Engineer: The target is the AbiEi antitoxin C-terminal domain-containing protein from Brevibacterium, possibly just one domain of it: MTQLFTAGEGLSHHQLVSLELDGLLTPLTQQCWVASGEPITPTVRSNALTTPPVKHVAFSHETAYWVWWGDGMSPETTSVSATKRKRVRSIHDGFHIHETLVPHGHTVKLGKNYVTSESATLYALLFDLCEDRVPPETSVAQARDLLLRIPAEARVAFATFLRGLYRRPRLTRLRKLAHLADPLIAHLG

The starting binder is a nanobody, numbered sequentially along its chain: QVQLQESGGGLVQAGGSLRLSCAASGRTSSIVLTGWYRQAPGKERELVATITPRGNIFYADSVRGRFTIARDNAKNTVYLQMNSLNPEDTAVYYCNAYTFILPPNRMPEYWGQGTQVTVSS

Here is the predicted structure of the unmutated complex.
């Protein structure tokens, strides 16, 4: 198991920053570091995040994207989505609760935390880009940035995921967006 | 293993100076952070200053500008120069070091036995 170093658990924030400046530690979050040179996997990134103080949520959107494919530090605000049809209590600073429900079967446990699957993560992000107030050329540019930074295997899996969806809001628009943004997805039909 | 030995404590009048030394022995090449803590009677131990092998330094606000931490790599010794001492600096001063061990990427902590600094009015 990869050792994580969290501020206030033995070493202070200032001490961890000093070790970072010496090149020994690499920051993952504002409060959590890993030894430099260690492989940084989705499980390592998931474990570096603060567990949400409410039940039945998973990391989603930008946070989940960073967990699966991130480079550098986590987003400042941690995005979560509900995994059950249940009122989610308000939560403290640093969390954004999205109202959309995680699709059944698309919650993955990575270490101590739950995260939306790779395909559900991409779906949620592209869904937000399909809002009427977002100019179409902006939506394509941003979708391209998200999709072309990740491995081809994940893009193929997302294409399969999209083909399997049925009767969802914005689905036609979202499929068109993915096809315009990613030649590989367009090729796969 | 690392052993730490402090020296240089004692009694000094307010406004005076002392230099503490922390000599490290054992597997000293594994040390990645050395520092000084202090504990006054009835108070919790507090961080005073730290230094890394590459010279990255931290000072607590209460000592900034008055205390200087330095490393002599040839002697495996870290010094704390304490100037403009006042009675509030009276405490037992402890040397502390962290090592970094691969694998499994652990940072064990080591402490000296402490040296008394007493600042009289």
């Amino acid at each position: 198991m990869t050792q994580l170093f969290t501020a206030g658990e033995g070493l202070s924030h200032h001490q961890l920053v000093s070790l970072e400046l010496d090149g020994l530690l690499t920051p993952l979050t504002q409060q959590c570091w890993v030894a430099s040179g260690e492989p940084i996997t989705p499980t390592v990134r998931s474990n570096a995040l603060t567990t949400p103080p409410v039940k039945h949520v998973a990391f989603s959107h930008e946070t989940a994207y960073w967990v699966w494919w991130g480079d550098g530090m986590s987003p400042e605000t941690t995005s979560v989505s509900a995994t059950k049809r249940k009122r989610v209590r308000s939560i403290h600073d640093g969390f954004h609760i999205h109202e959309t429900l995680v699709p059944h079967g698309h919650t993955v446990k990575l270490g101590k935390n739950y995260v939306t699957s790779e395909s559900a993560t991409l779906y949620a992000l592209l869904f937000d880009l399909c809002e009427d107030r977002v100019p179409p050329e902006t939506s394509v540019a941003q979708a391209r940035d998200l999709l072309l930074r990740i491995p081809a295997e994940a893009r193929v899996a997302f294409a399969t995921f999209l083909r399997g969806l049925y009767r969802r809001p914005r689905l036609t628009r979202l499929r068109k967006l993915a096809h315009l943004a990613d030649p590989l997805i367009a090729h796969l039909g | 293993q690392v052993q730490l030995q402090e020296s240089g404590g004692g009694l000094v009048q307010a406004g005076g100076s002392l230099r503490l030394s922390c000599a490290a022995s054992g597997r000293t090449s594994s040390i990645v952070l050395t520092g000084w803590y202090r504990q006054a009677p009835g108070k919790e131990r507090e961080l005073v200053a730290t230094i890394t092998p590459r010279g990255n330094i931290f000072y607590a606000d209460s000592v900034r500008g008055r205390f200087t931490i330095a490393r002599d790599n040839a002697k495996n010794t870290v010094y704390l120069q304490m100037n403009s001492l006042n009675p509030e600096d009276t405490a037992v001063y402890y040397c502390n070091a962290y090592t970094f061990i691969l694998p499994p990427n652990r940072m064990p902590e080591y402490w000296g036995q402490g040296t008394q600094v007493t600042v009289s009015s």

What is the site like?

Analyst: It centres on a helical stretch of the target, from His14 to Asp22, with Phe5, Leu11, Leu24, Leu25, Ala35 and Glu38 nearby. All structures and outcomes here are computed predictions, untested by experiment.

Engineer: True or false: with Ile57→Thr, Pro103→Arg and Pro104→Gly, the nanobody binds less tightly than its parent, the best design so far.

Analyst: True, it is predicted to bind far less tightly. Ile57 in CDR2 and Pro103 in CDR3 make no stable contact, and Pro104 only grazes target Gln3, yet the variant finds no reliable pose. Losing two prolines may loosen CDR3, but the mutations can't be judged separately.

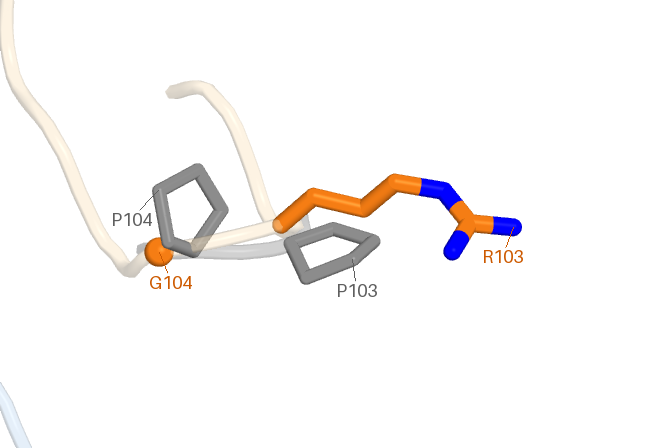
Pro103→Arg and Pro104→Gly, with old side chains gray and new ones orange; target residues, blue in close-ups, are too distant to appear. The close-ups each come from a single predicted structure, whose polar contacts are dashed; only those that persist from model to model count as bonds in the text.

Engineer: Does Val32→Arg improve recognition of the target?

Analyst: No, predicted recognition worsens sharply. Val32, in CDR1, rests against target Leu19 and Leu24. Arginine leaves no credible binding mode, probably because a long, charged side chain suits that greasy patch poorly.

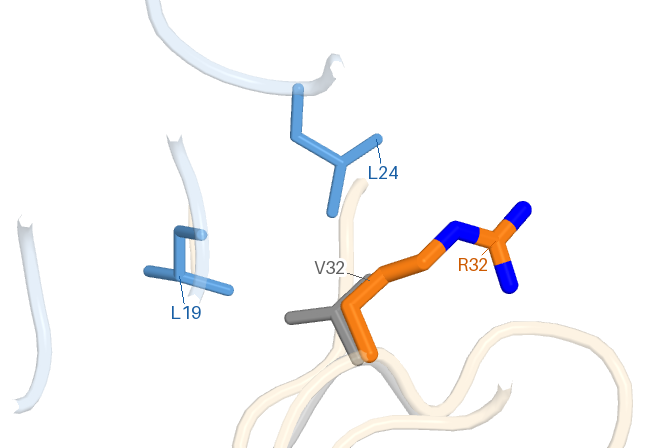
Val32→Arg beside target Leu19 and Leu24.

Engineer: How does Val32→Thr compare with the parent?

Analyst: It probably underperforms by a wide margin, with no dependable placement on the target. Threonine has nearly valine's shape but trades a methyl for a hydroxyl, suggesting that the two leucines need a nonpolar partner.

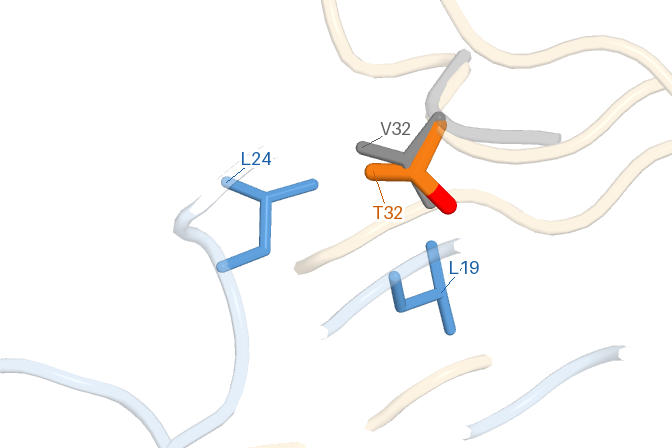
Val32→Thr with target Leu19 and Leu24.

Engineer: Is Thr50→Val an upgrade or a downgrade?

Analyst: A large predicted downgrade. Thr50, in CDR2, only brushes target Gln15, so the contacts don't explain why the pose becomes uncertain. Its hydroxyl may matter in these polar surroundings.

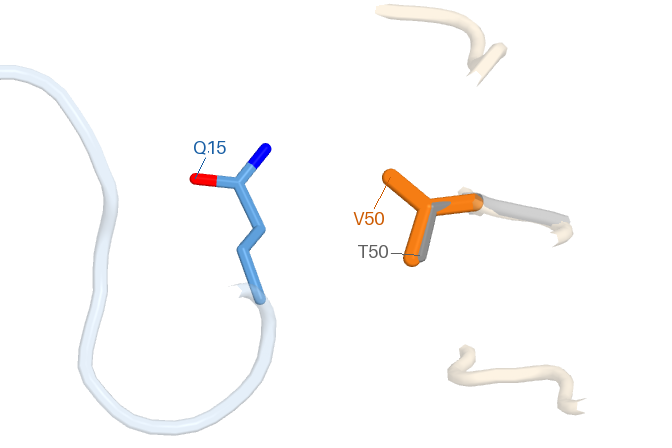
Thr50→Val, overlaid on the parent's pose, near target Gln15.

Engineer: Describe how the Val32→Tyr variant binds.

Analyst: Much more weakly than the parent, by prediction, and without a trustworthy pose. The ring may be too bulky for the space beside target Leu19 and Leu24. Together, the three replacements suggest this position needs something both small and nonpolar.

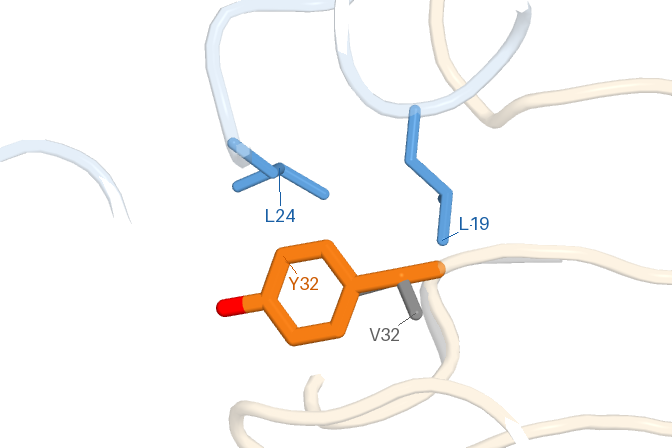
Val32→Tyr, overlaid on the parent's pose, with target Leu19 and Leu24.

Engineer: Would you estimate that Tyr98→Arg strengthens, weakens or preserves binding?

Analyst: Weakens it greatly, by this prediction. Tyr98, in CDR3, lies against target Leu11 and hydrogen-bonds to the backbone of Gly10. With arginine no convincing complex forms, plausibly because a charge is costly beside that leucine.

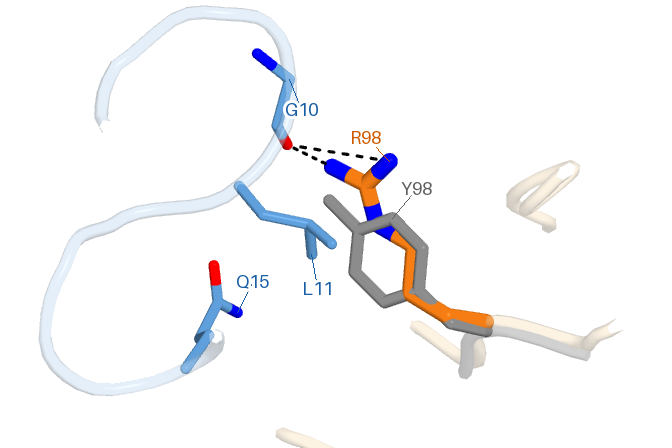
Tyr98→Arg among target Gly10, Leu11 and Gln15.

Engineer: True or false: the Phe100→Met variant binds less tightly than the parent.

Analyst: False; predicted binding is roughly equal. Phe100, in CDR3, leans on target Ala35, whereas methionine lightly touches Leu24 and Leu25. One modest hydrophobic contact seems to replace another, and the parent stays.

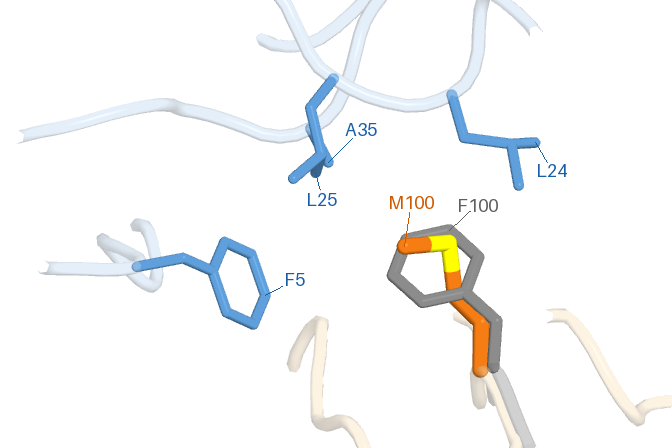
Phe100→Met with target Phe5, Leu24, Leu25 and Ala35.

Engineer: Does Tyr98→Gln improve recognition?

Analyst: No, modelled recognition is far worse, and no pose is secure. Glutamine is uncharged and can hydrogen-bond, but it likely offers target Leu11 too little nonpolar surface.

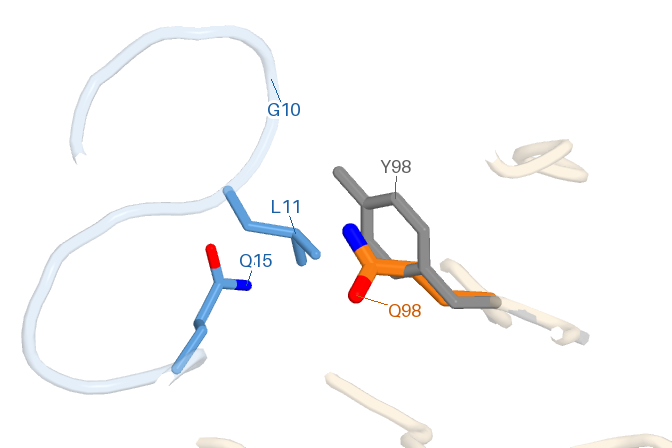
Tyr98→Gln, overlaid on the parent's pose, near target Gly10, Leu11 and Gln15.

Engineer: Evaluate Pro53→Lys against the parent.

Analyst: It probably outperforms the parent, and takes its place. Pro53, in CDR2, hardly reaches target Asp22, while Lys53 makes a backbone hydrogen bond to it. Proline lacks an amide hydrogen, so the gain may come from freeing that donor. No salt bridge is evident.

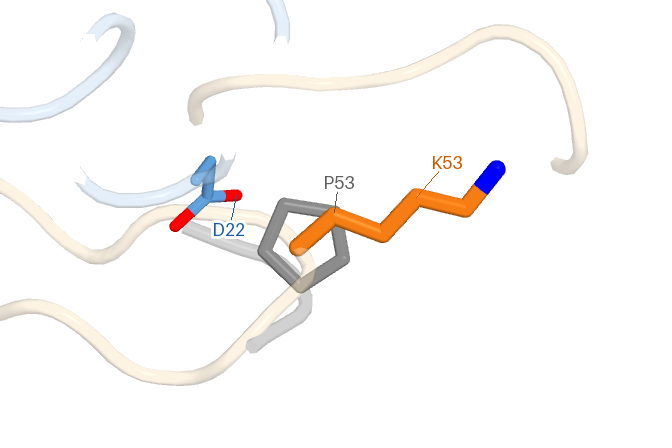
Pro53→Lys beside target Asp22.

Engineer: Upgrade or downgrade for Phe58→Tyr?

Analyst: Neither; a sideways move in the predictions, so it isn't kept. Either ring at this CDR2 position sits against target His14. The binder's Arg54 gains a hydrogen bond to the backbone of target Asp22, without evident benefit.

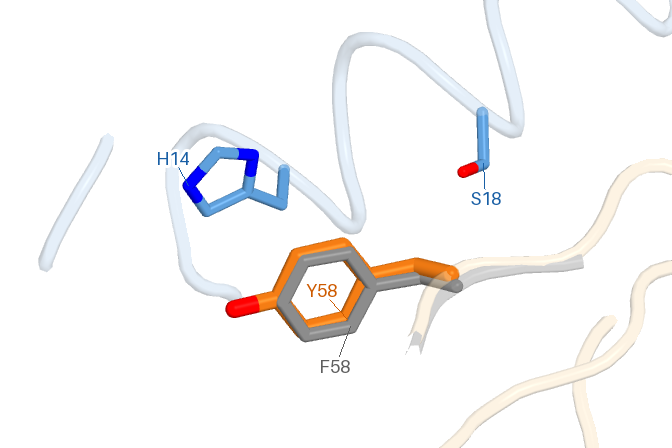
Phe58→Tyr with target His14 and Ser18.

Engineer: How does a design with Lys53→Asn, Phe58→His and Phe100→Ile bind?

Analyst: Much more weakly than the parent, as modelled. Asn53 keeps the backbone bond to target Asp22, and His58 still meets His14. However, Ile100 loses Ala35 without finding another partner, and framework Leu47 parts from target Gln15. Reduced packing could be responsible, but no single mutation can be blamed.

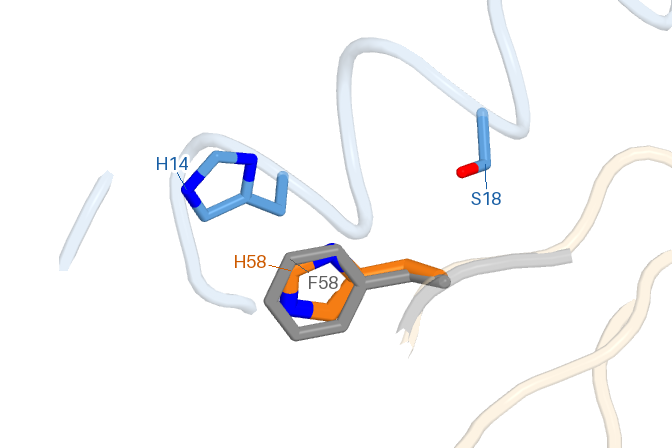
Phe58→His near target His14 and Ser18.

Engineer: What is your estimate for Tyr98→Leu?

Analyst: It strengthens predicted binding, and this design becomes the parent. Tyr98 by now contacts only target Leu11, whereas leucine reaches both Leu11 and Leu19. A compact hydrophobe apparently fits where arginine and glutamine don't.

The interface also shifts. Binder Leu33 gains target Ser18, Leu47 moves from Gln15 to His14, and Thr50 hydrogen-bonds to His14. Binder Tyr37 loses its hydrogen bond to Gln15, and Phe100 leaves Ala35.

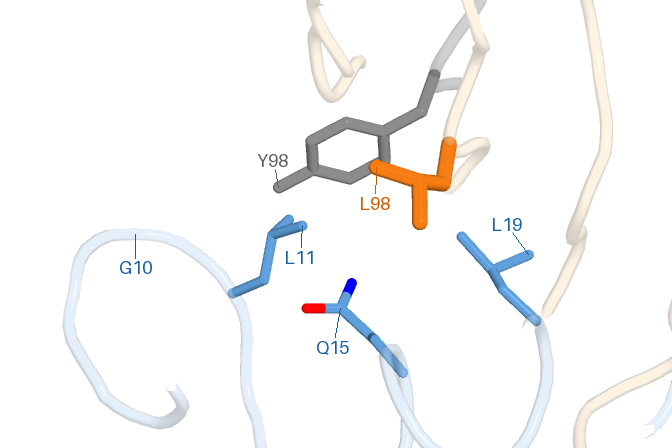
Tyr98→Leu among target Gly10, Leu11, Gln15 and Leu19.

Engineer: True or false: combining Phe58→Tyr, Leu98→Tyr and Met107→Phe gives weaker binding.

Analyst: True, far weaker in the prediction. Tyr58 keeps target His14, and Phe107 in CDR3 touches the same Phe5, Leu11, Leu19 and Leu25 as methionine. Tyr98 bonds to the Gly10 backbone again but gives up Leu19. The binder's Tyr37 bond returns, while the new contacts of Leu33, Leu47 and Thr50 vanish. Undoing the leucine probably contributes, and Phe107 may crowd its pocket, though that isn't tested alone.

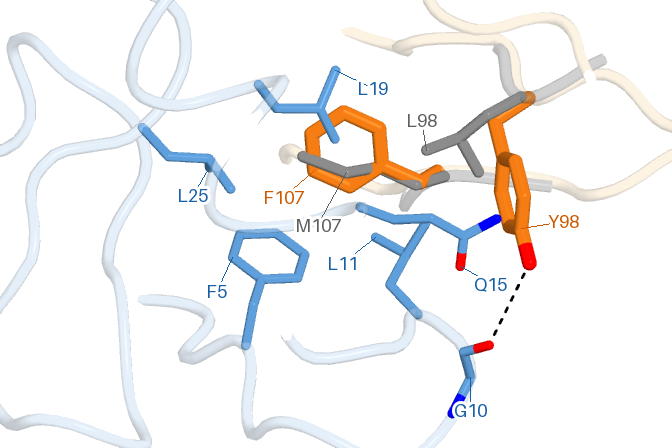
Leu98→Tyr and Met107→Phe with target Phe5, Gly10, Leu11, Gln15, Leu19 and Leu25.

Engineer: Does Phe58→Glu improve recognition?

Analyst: No, computed recognition falls steeply. Glutamate still touches target His14, so no lost contact accounts for it. The histidine may prefer a broad aromatic face to a carboxylate.

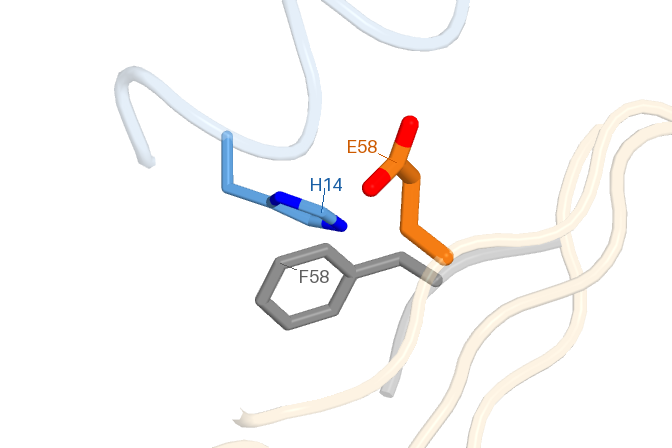
Phe58→Glu beside target His14.

Engineer: Evaluate Phe58→Tyr, Leu102→Lys and Pro104→Glu together.

Analyst: They probably outperform the parent, and all three carry forward. Tyr58 stays against target His14. In CDR3, Lys102 skims target Ser36 where leucine had no lasting contact, and Glu104 loses proline's faint touch on Gln3. These contacts hardly explain the gain. Tyr58 alone was neutral in an earlier parent, so the loop changes may help, but the credit can't be divided.

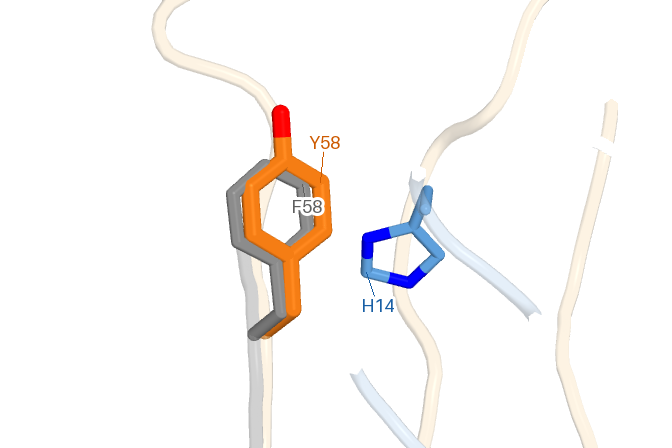
Phe58→Tyr against target His14.

Engineer: Is Arg54→Val an upgrade or a downgrade?

Analyst: Neither; predicted binding is about level, and the parent stays. Both residues at this CDR2 position lie against target Asp22 and hydrogen-bond to it through their backbone, so arginine's charge seems dispensable.

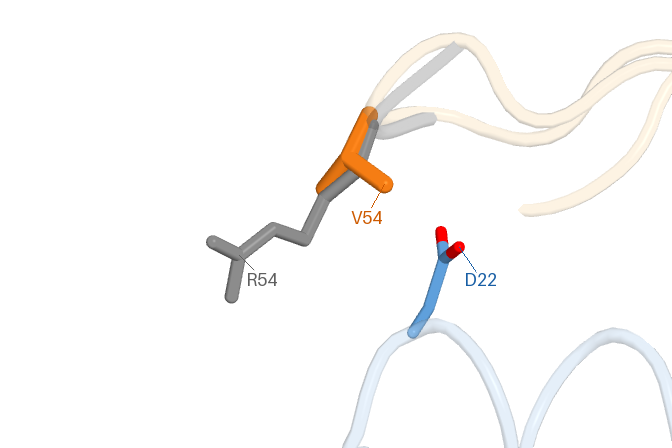
Arg54→Val next to target Asp22.

Engineer: Which design is best overall?

Analyst: The one carrying Pro53→Lys, Phe58→Tyr, Tyr98→Leu, Leu102→Lys and Pro104→Glu. It is predicted to bind far better than the start, with a confidently modelled interface. Its sequence is: QVQLQESGGGLVQAGGSLRLSCAASGRTSSIVLTGWYRQAPGKERELVATITKRGNIYYADSVRGRFTIARDNAKNTVYLQMNSLNPEDTAVYYCNALTFIKPENRMPEYWGQGTQVTVSS

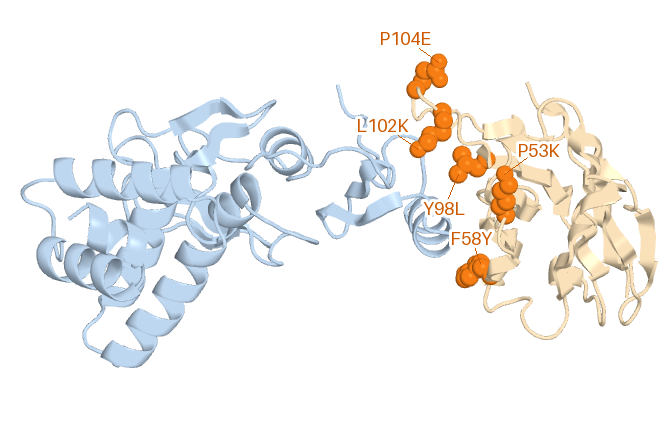
The whole final complex, target pale blue and binder pale orange, with side chains that differ from the start as orange spheres.

Engineer: What does this target want from a binder?

Analyst: The predictions favor close nonpolar packing on the target's Phe5, Leu11, Leu19, Leu24 and Leu25, supplied by a small valine at binder position 32, leucine at 98 and methionine at 107. Position 100 accepts phenylalanine or methionine.

Target Asp22 takes hydrogen bonds from binder Thr52, Asn56 and the backbone at 53 and 54, which argues against proline at 53. Target His14 suits phenylalanine or tyrosine at 58, alongside Leu47 and the hydrogen-bonding Thr50. Binder Asn105 and Glu109 add hydrogen bonds to target Glu38 and Gln15, respectively, though neither is varied.

The predictions disfavor polar or bulky residues at 32, arginine or glutamine at 98, valine at 50 and glutamate at 58. Removing both CDR3 prolines together also calls for caution.